The target is the ATP-dependent Clp protease ATP-binding subunit ClpX from Actinomycetota.

Target sequence: MADVKEKPAIASCSFCRKPNSEVEKLVAGPGVFICDGCVTLAARVIADASTVSTSDSPVAPWDVEMSLDAVLATLGSVAAAGEQAERNLAIWVAKARSLGGTWSQIGQALGMARQSAWERFAAED

Starting minibinder sequence: SEAARARRRIDRLDREAREVLREHPGISEAERREVRRQVRALKRLLAELEAPEREGREIPPGPQIMLLVAIAKNARDLQALLDRLAS

Structure prediction before any mutation:
Amino acid sequence: MADVKEKPAIASCSFCRKPNSEVEKLVAGPGVFICDGCVTLAARVIADASTVSTSDSPVAPWDVEMSLDAVLATLGSVAAAGEQAERNLAIWVAKARSLGGTWSQIGQALGMARQSAWERFAAED
Amino acid sequence: SEAARARRRIDRLDREAREVLREHPGISEAERREVRRQVRALKRLLAELEAPEREGREIPPGPQIMLLVAIAKNARDLQALLDRLAS
């Protein structure tokens, strides 16, 4: 039996990237997390939304005018959040396996072939 | 800076809102309250965006994006309201 080869990942807010140790509360999703500060900010954004709706007029984050430096910082943040989500997905796959899930069932849930699911996650098995 | 750009847009909208309300006496009091509410909401979002800069802190990308998107959406909605009220 191999020793644990990875340090446990420290959960971080998916929005501001602060680790659990730097926030008052970190609320867990299945692979995404949000801290108390970001919840407060999101609540203000929602509360300040216009009561006059323009249908089908969302503003995508990447359409907002930004400097190159801000875009580059955003890339790092998105990449870090994505890595956290991928690590959590592997944990969920391992849980599915521990409950008797087959690679075919896991592949179907992820929208990929059985072999693709096995290749992607079997090292964690 | 991103905050400076947002401030210029919001200041312009604030001036336009005051002009529309002044030039169109037929706008109802309920509509006037809604225009003023939307201007105040934009100013609150702007204050959140500006506060880290005034304090010498960098705003993390996530909160920055959240605020910039909210400001852009609310500004577009206010512009549409003003256009409708001025027509």
């Amino acid at each position: 039996m191999a020793d644990v080869k990875e340090k446990p990942a420290i959960a971080s807010c998916s929005f501001c990237r602060k680790p659990n140790s730097e926030v008052e509360k970190l609320v867990a999703g299945p692979g995404v997390f949000i801290c108390d500060g970001c919840v407060t900010l999101a609540a203000r954004v929602i509360a300040d939304a216009s009561t006059v709706s323009t249908s089908d007029s969302p503003v995508a984050p990447w359409d907002v005018e930004m400097s190159l430096d801000a875009v580059l910082a955003t890339l790092g943040s998105v990449a870090a959040a994505g890595e956290q989500a991928e690590r959590n997905l592997a944990i969920w796959v391992a849980k599915a396996r521990s409950l008797g899930g087959t690679w075919s069932q896991i592949g179907q849930a992820l929208g990929m072939a059985r072999q693709s699911a096995w290749e992607r996650f079997a090292a964690e098995d | 800076s991103e905050a400076a750009r947002a401030r210029r847009r919001i200041d312009r909208l604030d001036r336009e809102a005051r002009e529309v309300l002044r030039e169109h006496p037929g706008i109802s009091e309920a509509e006037r309250r809604e225009v003023r509410r939307q201007v105040r909401a934009l100013k609150r979002l702007l204050a959140e965006l500006e506060a880290p800069e005034r304090e010498g802190r960098e705003i993390p990308p996530g909160p920055q994006i959240m605020l910039l998107v909210a400001i852009a959406k609310n500004a577009r909605d206010l512009q549409a309201l003003l256009d409708r009220l001025a027509s």

Every structure and binding outcome described here was computed, and none was measured.

## Candidate 1: E2H, A41V, Q64H

With E2H, A41V and Q64H in the starting binder, predicted affinity fell. In helix 1, Glu2 had contacted target Met66 and hydrogen-bonded to both the side chain and backbone of target Ser67; histidine kept only the backbone bond. Val41 still met target Asp48, His64 made no lasting contact, and binder Leu45 and Glu48 lost packing. No single mutation could be blamed, and the starting design remained the reference.

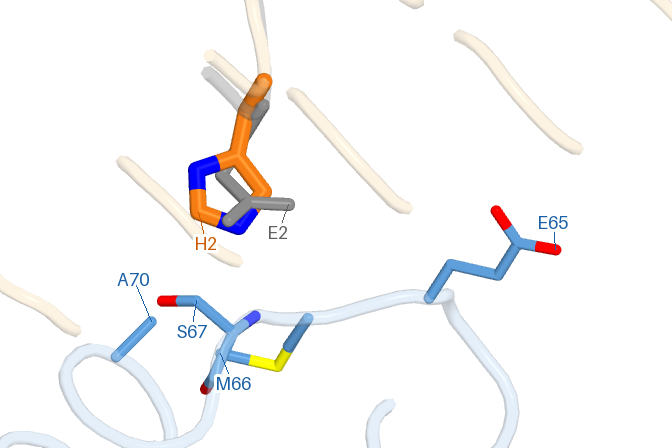
E2H near target Glu65, Met66, Ser67 and Ala70, with the old side chain gray, the new one orange and target residues blue. Here and below, any dashes link polar atoms that lie close in one sampled model; the description keeps to bonds found in a majority of the models.

## Candidate 2: E48D

E48D lowered predicted affinity sharply. Binder Glu48, in helix 2, had lain against target Arg44 and formed a salt bridge with it. Aspartate retains the charge but is one methylene shorter, so reach may have mattered in this background, although the variant gave no reliable complex to inspect.

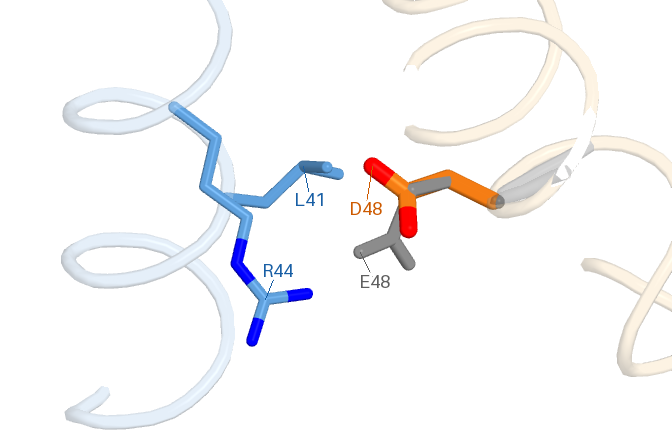
E48D, overlaid on the earlier design's pose, with target Leu41 and Arg44.

## Candidate 3: P61V

The modelled interaction became much weaker with P61V, and the binder could not be placed reliably. Binder Pro61 had rested against target Ala73 and Ser77 at the start of helix 3. Its compact ring and restricted backbone probably suited that position better than branched valine.

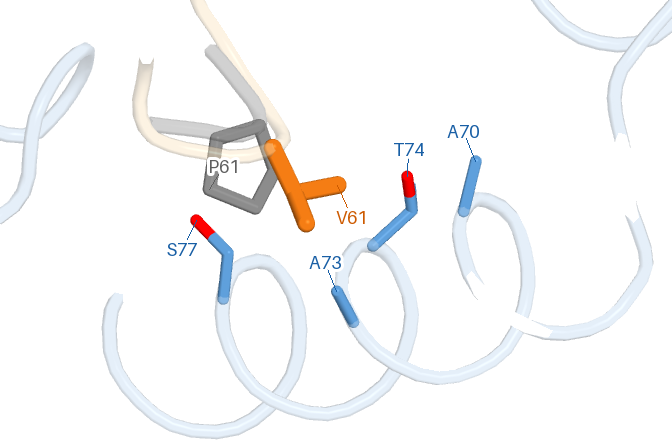
P61V, overlaid on the earlier design's pose, with target Ala70, Ala73, Thr74 and Ser77.

## Candidate 4: V69E

Predicted affinity decreased with V69E. In helix 3, Val69 had contacted target Val59 and Pro61. Glutamate kept Val59 but exchanged Pro61 for Val64, and binder Lys73 lost its contact with Val59. Placing a charge among these nonpolar side chains was the likely cost.

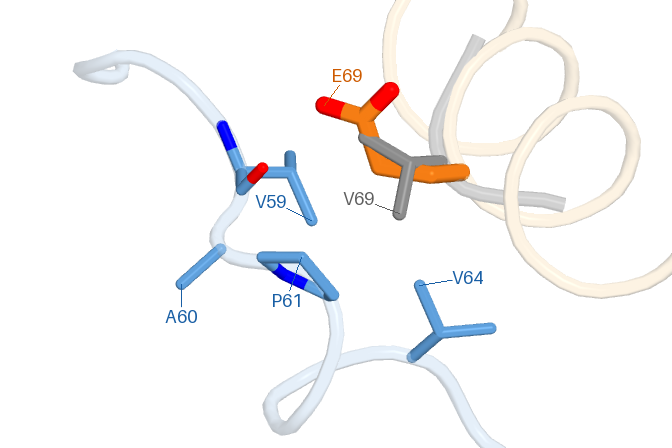
V69E with target Val59, Ala60, Pro61 and Val64.

## Candidate 5: A70P

A70P raised predicted affinity, and this candidate became the reference. Proline sat against target Val45 as alanine had, while binder Asp77 gained a hydrogen bond to target Ser50. Proline usually disturbs a helix, but here it may have adjusted helix 3 favorably or covered the valine more fully.

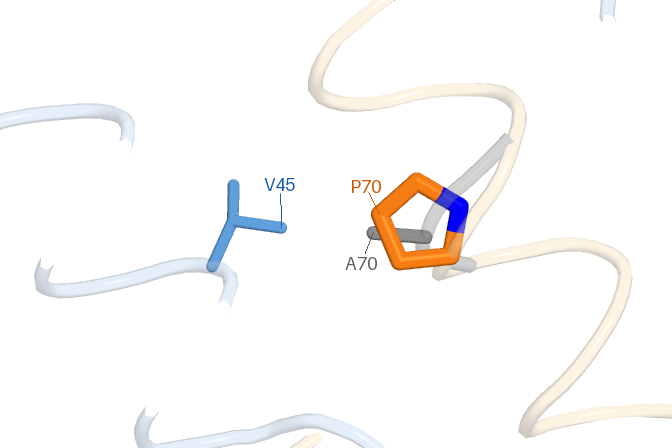
A70P with target Val45.

## Candidate 6: P61F

With P61F, predicted affinity was far lower. Binder Pro61 had fitted against target Ala73, Thr74 and Ser77, whereas phenylalanine only grazed Ala70, Thr74 and Ser77. The bond from binder Asp77 to target Ser50 also disappeared. Together with P61V, this suggested that proline's shape mattered more than hydrophobic bulk.

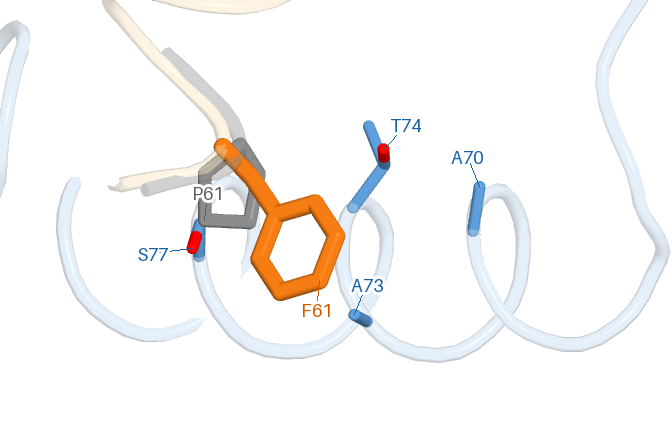
P61F with target Ala70, Ala73, Thr74 and Ser77.

## Candidate 7: L67D

L67D weakened the modelled interaction. Binder Leu67, in helix 3, had packed against target Leu41. Aspartate instead formed a salt bridge with target Arg44, while the bridge between binder Arg44 and target Asp48 was lost. The new polar contacts, including one from binder Lys73 to target Ser53, apparently did not repay these losses.

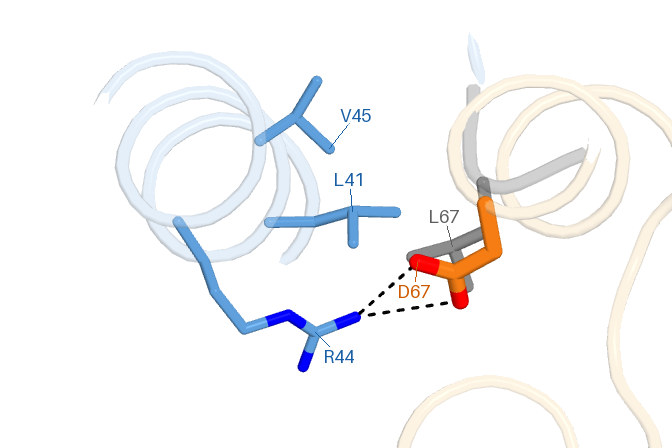
L67D with target Leu41, Arg44 and Val45.

## Candidate 8: K73Q

Predicted affinity was essentially unchanged by K73Q, so the reference kept lysine. Glutamine preserved the helix 3 contact with target Val59 and added a hydrogen bond to its backbone. The positive charge therefore seemed dispensable at this stage.

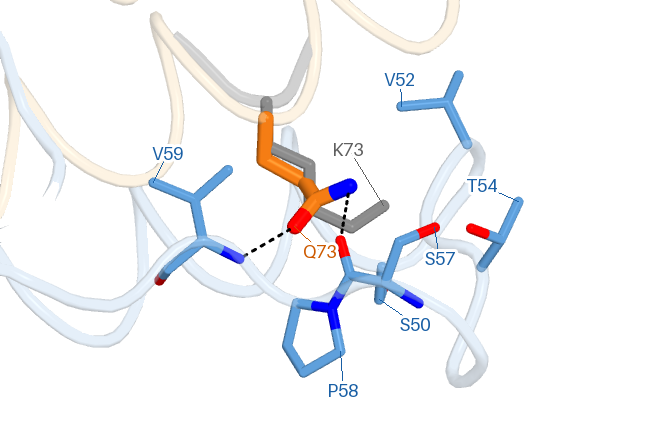
K73Q with target Ser50, Val52, Thr54, Ser57, Pro58 and Val59.

## Candidate 9: M66L, L67E, R76E

Combining M66L, L67E and R76E in helix 3 caused a large fall in predicted affinity and left the binding mode uncertain. Binder Met66 had contacted target Phe15, Leu41 and Ala42, and Leu67 had shared Leu41. Binder Arg76 had hydrogen-bonded to the backbone of target Asp56 and Ser57. Leucine is less adaptable than methionine, Glu67 brought charge to a nonpolar contact, and glutamate cannot donate arginine's hydrogen bonds. Any of these could have contributed.

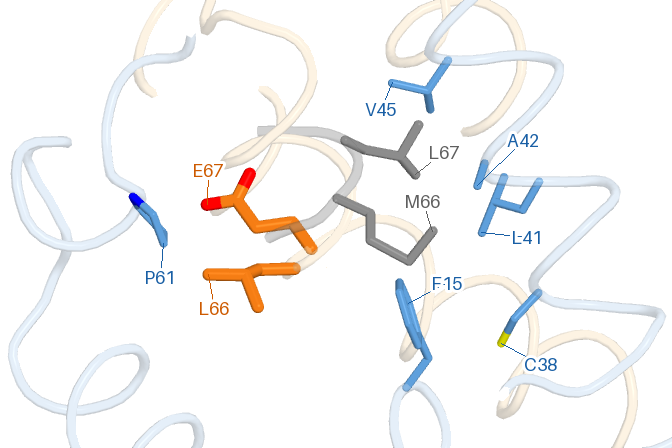
M66L and L67E with target Phe15, Cys38, Leu41, Ala42, Val45 and Pro61.

## Candidate 10: L45N

After L45N, predicted affinity dropped steeply and no dependable complex emerged. Binder Leu45, in helix 2, had lain against target Val45 and Asp48. Polar asparagine was probably a poor substitute at this contact, and it may also have destabilized the helix.

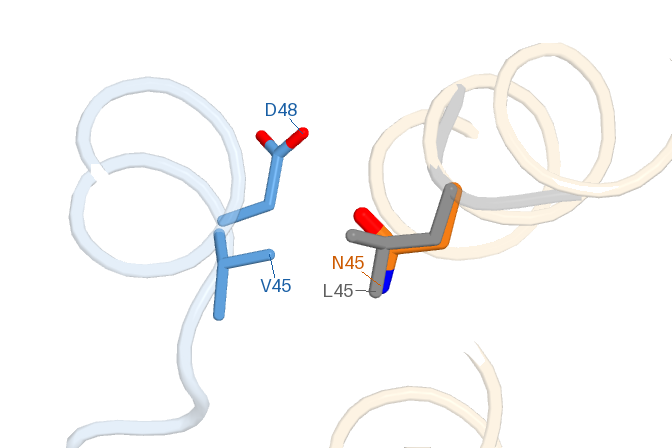
L45N, overlaid on the earlier design's pose, with target Val45 and Asp48.

## Candidate 11: N74Y

The modelled interaction grew stronger with N74Y, which joined A70P in the reference. In helix 3, Asn74 had hydrogen-bonded to the backbone of target Asp48 and Ser50. Tyrosine bonded to the Ala49 backbone and lay against Val52 and Thr54 in the following loop. Binder Glu34 and Gln38 also engaged that loop, at Ser53 and Val52 respectively. Broader loop coverage appeared to outweigh the packing that helix 2 lost at target Val45 and Asp48.

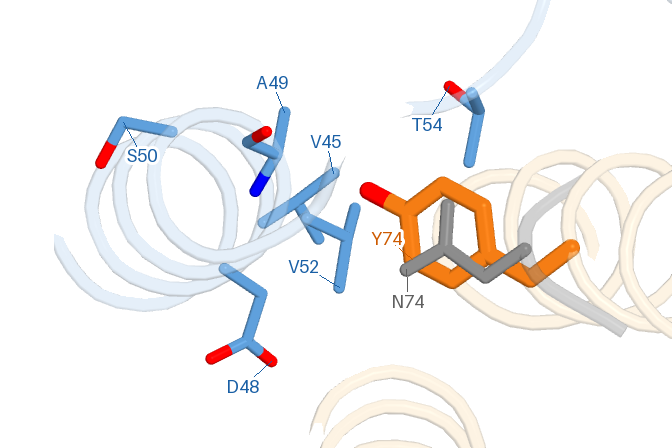
N74Y with target Val45, Asp48, Ala49, Ser50, Val52 and Thr54.

## Candidate 12: E55Q

E55Q left predicted affinity about level and was not retained. Neither side chain at this helix 2 position made persistent contact with the target, consistent with its charge mattering little. A new hydrogen bond from binder Arg37 to the target Thr51 backbone brought no evident benefit.

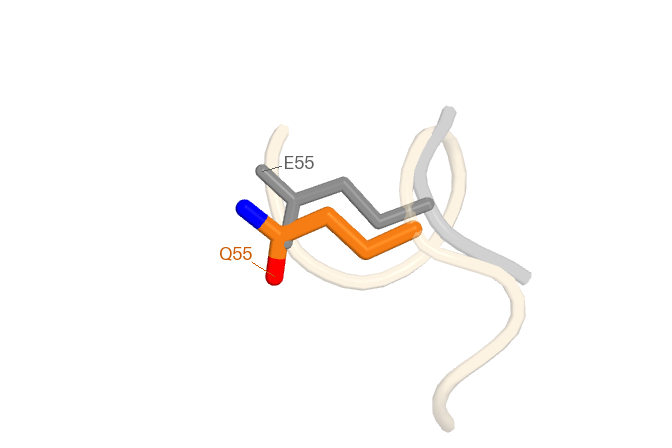
E55Q, with no target residue close enough to be drawn.

## Candidate 13: I65L

The modelled interaction held steady with I65L, and the reference kept isoleucine. In helix 3, Ile65 had touched target Pro61, Met66 and Thr74, while leucine retained only Met66. Nonpolar character may have mattered more here than the exact branching.

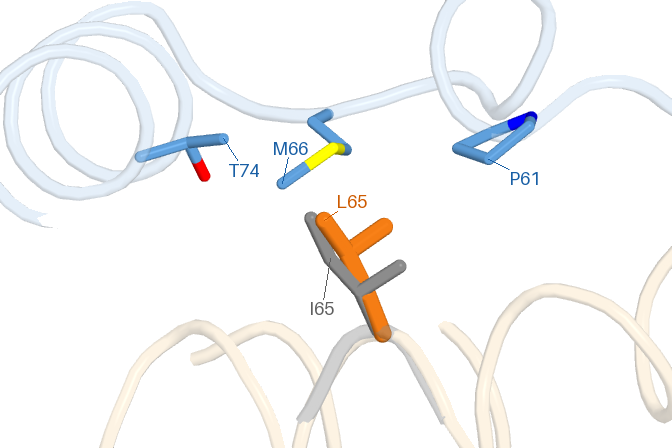
I65L with target Pro61, Met66 and Thr74.

## Candidate 14: E34K

Predicted affinity was lower with E34K. In helix 2, Glu34 had contacted target Ser53 and hydrogen-bonded to its backbone. Lysine only brushed that residue, and binder Gln38 lost its own bond to the same backbone. Glutamate probably served as a hydrogen-bond acceptor, a role lysine cannot fill.

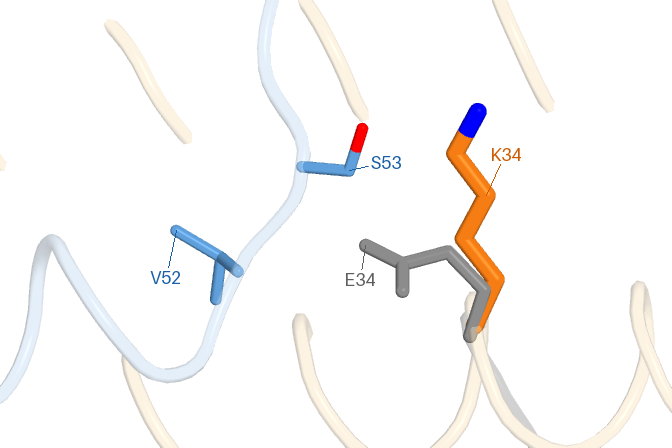
E34K with target Val52 and Ser53.

## Candidate 15: R40A, E48D, Q64M

Predicted affinity increased with R40A, E48D and Q64M, and all three entered the reference. Binder Asp48 kept the salt bridge to target Arg44 and now touched Leu41. Position 40 remained free of lasting contacts, and Met64 only skimmed target Met66, Ala70 and Thr74. Binder Arg37 gained a hydrogen bond to the target Thr51 backbone, and binder Arg44 regained packing against target Asp48.

The gain could not be assigned to one mutation. Since E48D alone had sharply lowered predicted affinity in the starting design, its effect evidently depended on the surrounding sequence.

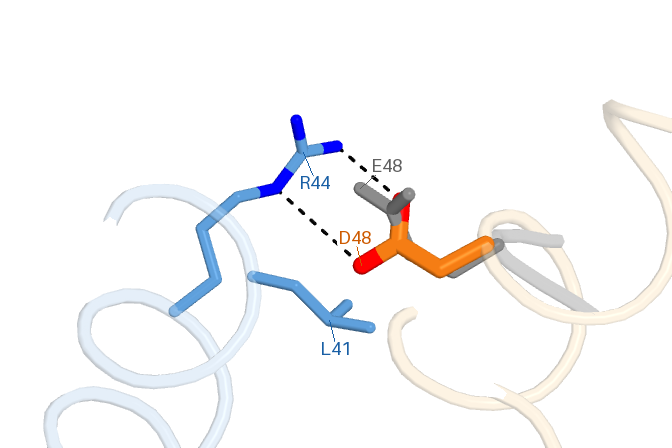
E48D with target Leu41 and Arg44.

## Candidate 16: P60L, L67I, Y74G

Together, P60L, L67I and Y74G reduced predicted affinity. Leu60, in the loop before helix 3, kept the contact with target Cys16 and added Lys18, and Ile67 still met target Leu41. Gly74 lost tyrosine's contact with target Thr54 and scarcely reached Val52. Binder Glu34 and Arg37 also lost their bonds to the target backbone. Removal of the aromatic ring was a plausible cause, although it was not tested alone.

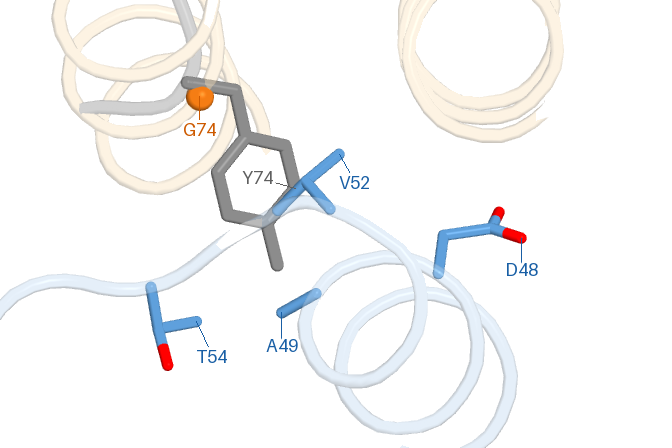
Y74G with target Asp48, Ala49, Val52 and Thr54.

## Final design

Candidate 15 was the best overall, carrying R40A, E48D, Q64M, A70P and N74Y. Its predicted affinity was far higher than that of the starting design, and its interface was modelled with confidence.

Final sequence: SEAARARRRIDRLDREAREVLREHPGISEAERREVRRQVAALKRLLADLEAPEREGREIPPGPMIMLLVPIAKYARDLQALLDRLAS

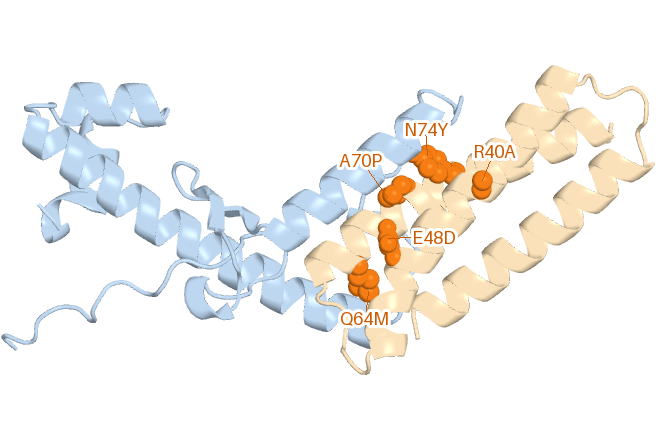
The final complex, with the target pale blue, the binder pale orange and side chains that differ from the start as orange spheres.

## What the target wants from a binder

The predictions favored a nonpolar face on helix 3. Binder Met66 and Leu67 covered the patch around target Leu41, while Ile65, Leu68 and Val69 met the stretch around target Pro61 and Val64. Proline was preferred at binder position 61, against target Ala73, Thr74 and Ser77, and over alanine at position 70.

Along the target loop from Val52 to Ser57, the models favored tyrosine at binder position 74 and an acceptor such as glutamate at 34, accompanied by hydrogen bonds from Gln38, Lys73, Arg76 and Asp77. Salt bridges joined binder Arg5 to target Glu65, binder Arg44 to target Asp48, and an acid at binder position 48 to target Arg44, with the suitable length of that acid depending on context.

Conservative changes at binder positions 55, 65 and 73 were tolerated. The predictions argued against acids at 67 or 69, lysine at 34, asparagine at 45, and valine or phenylalanine in place of Pro61.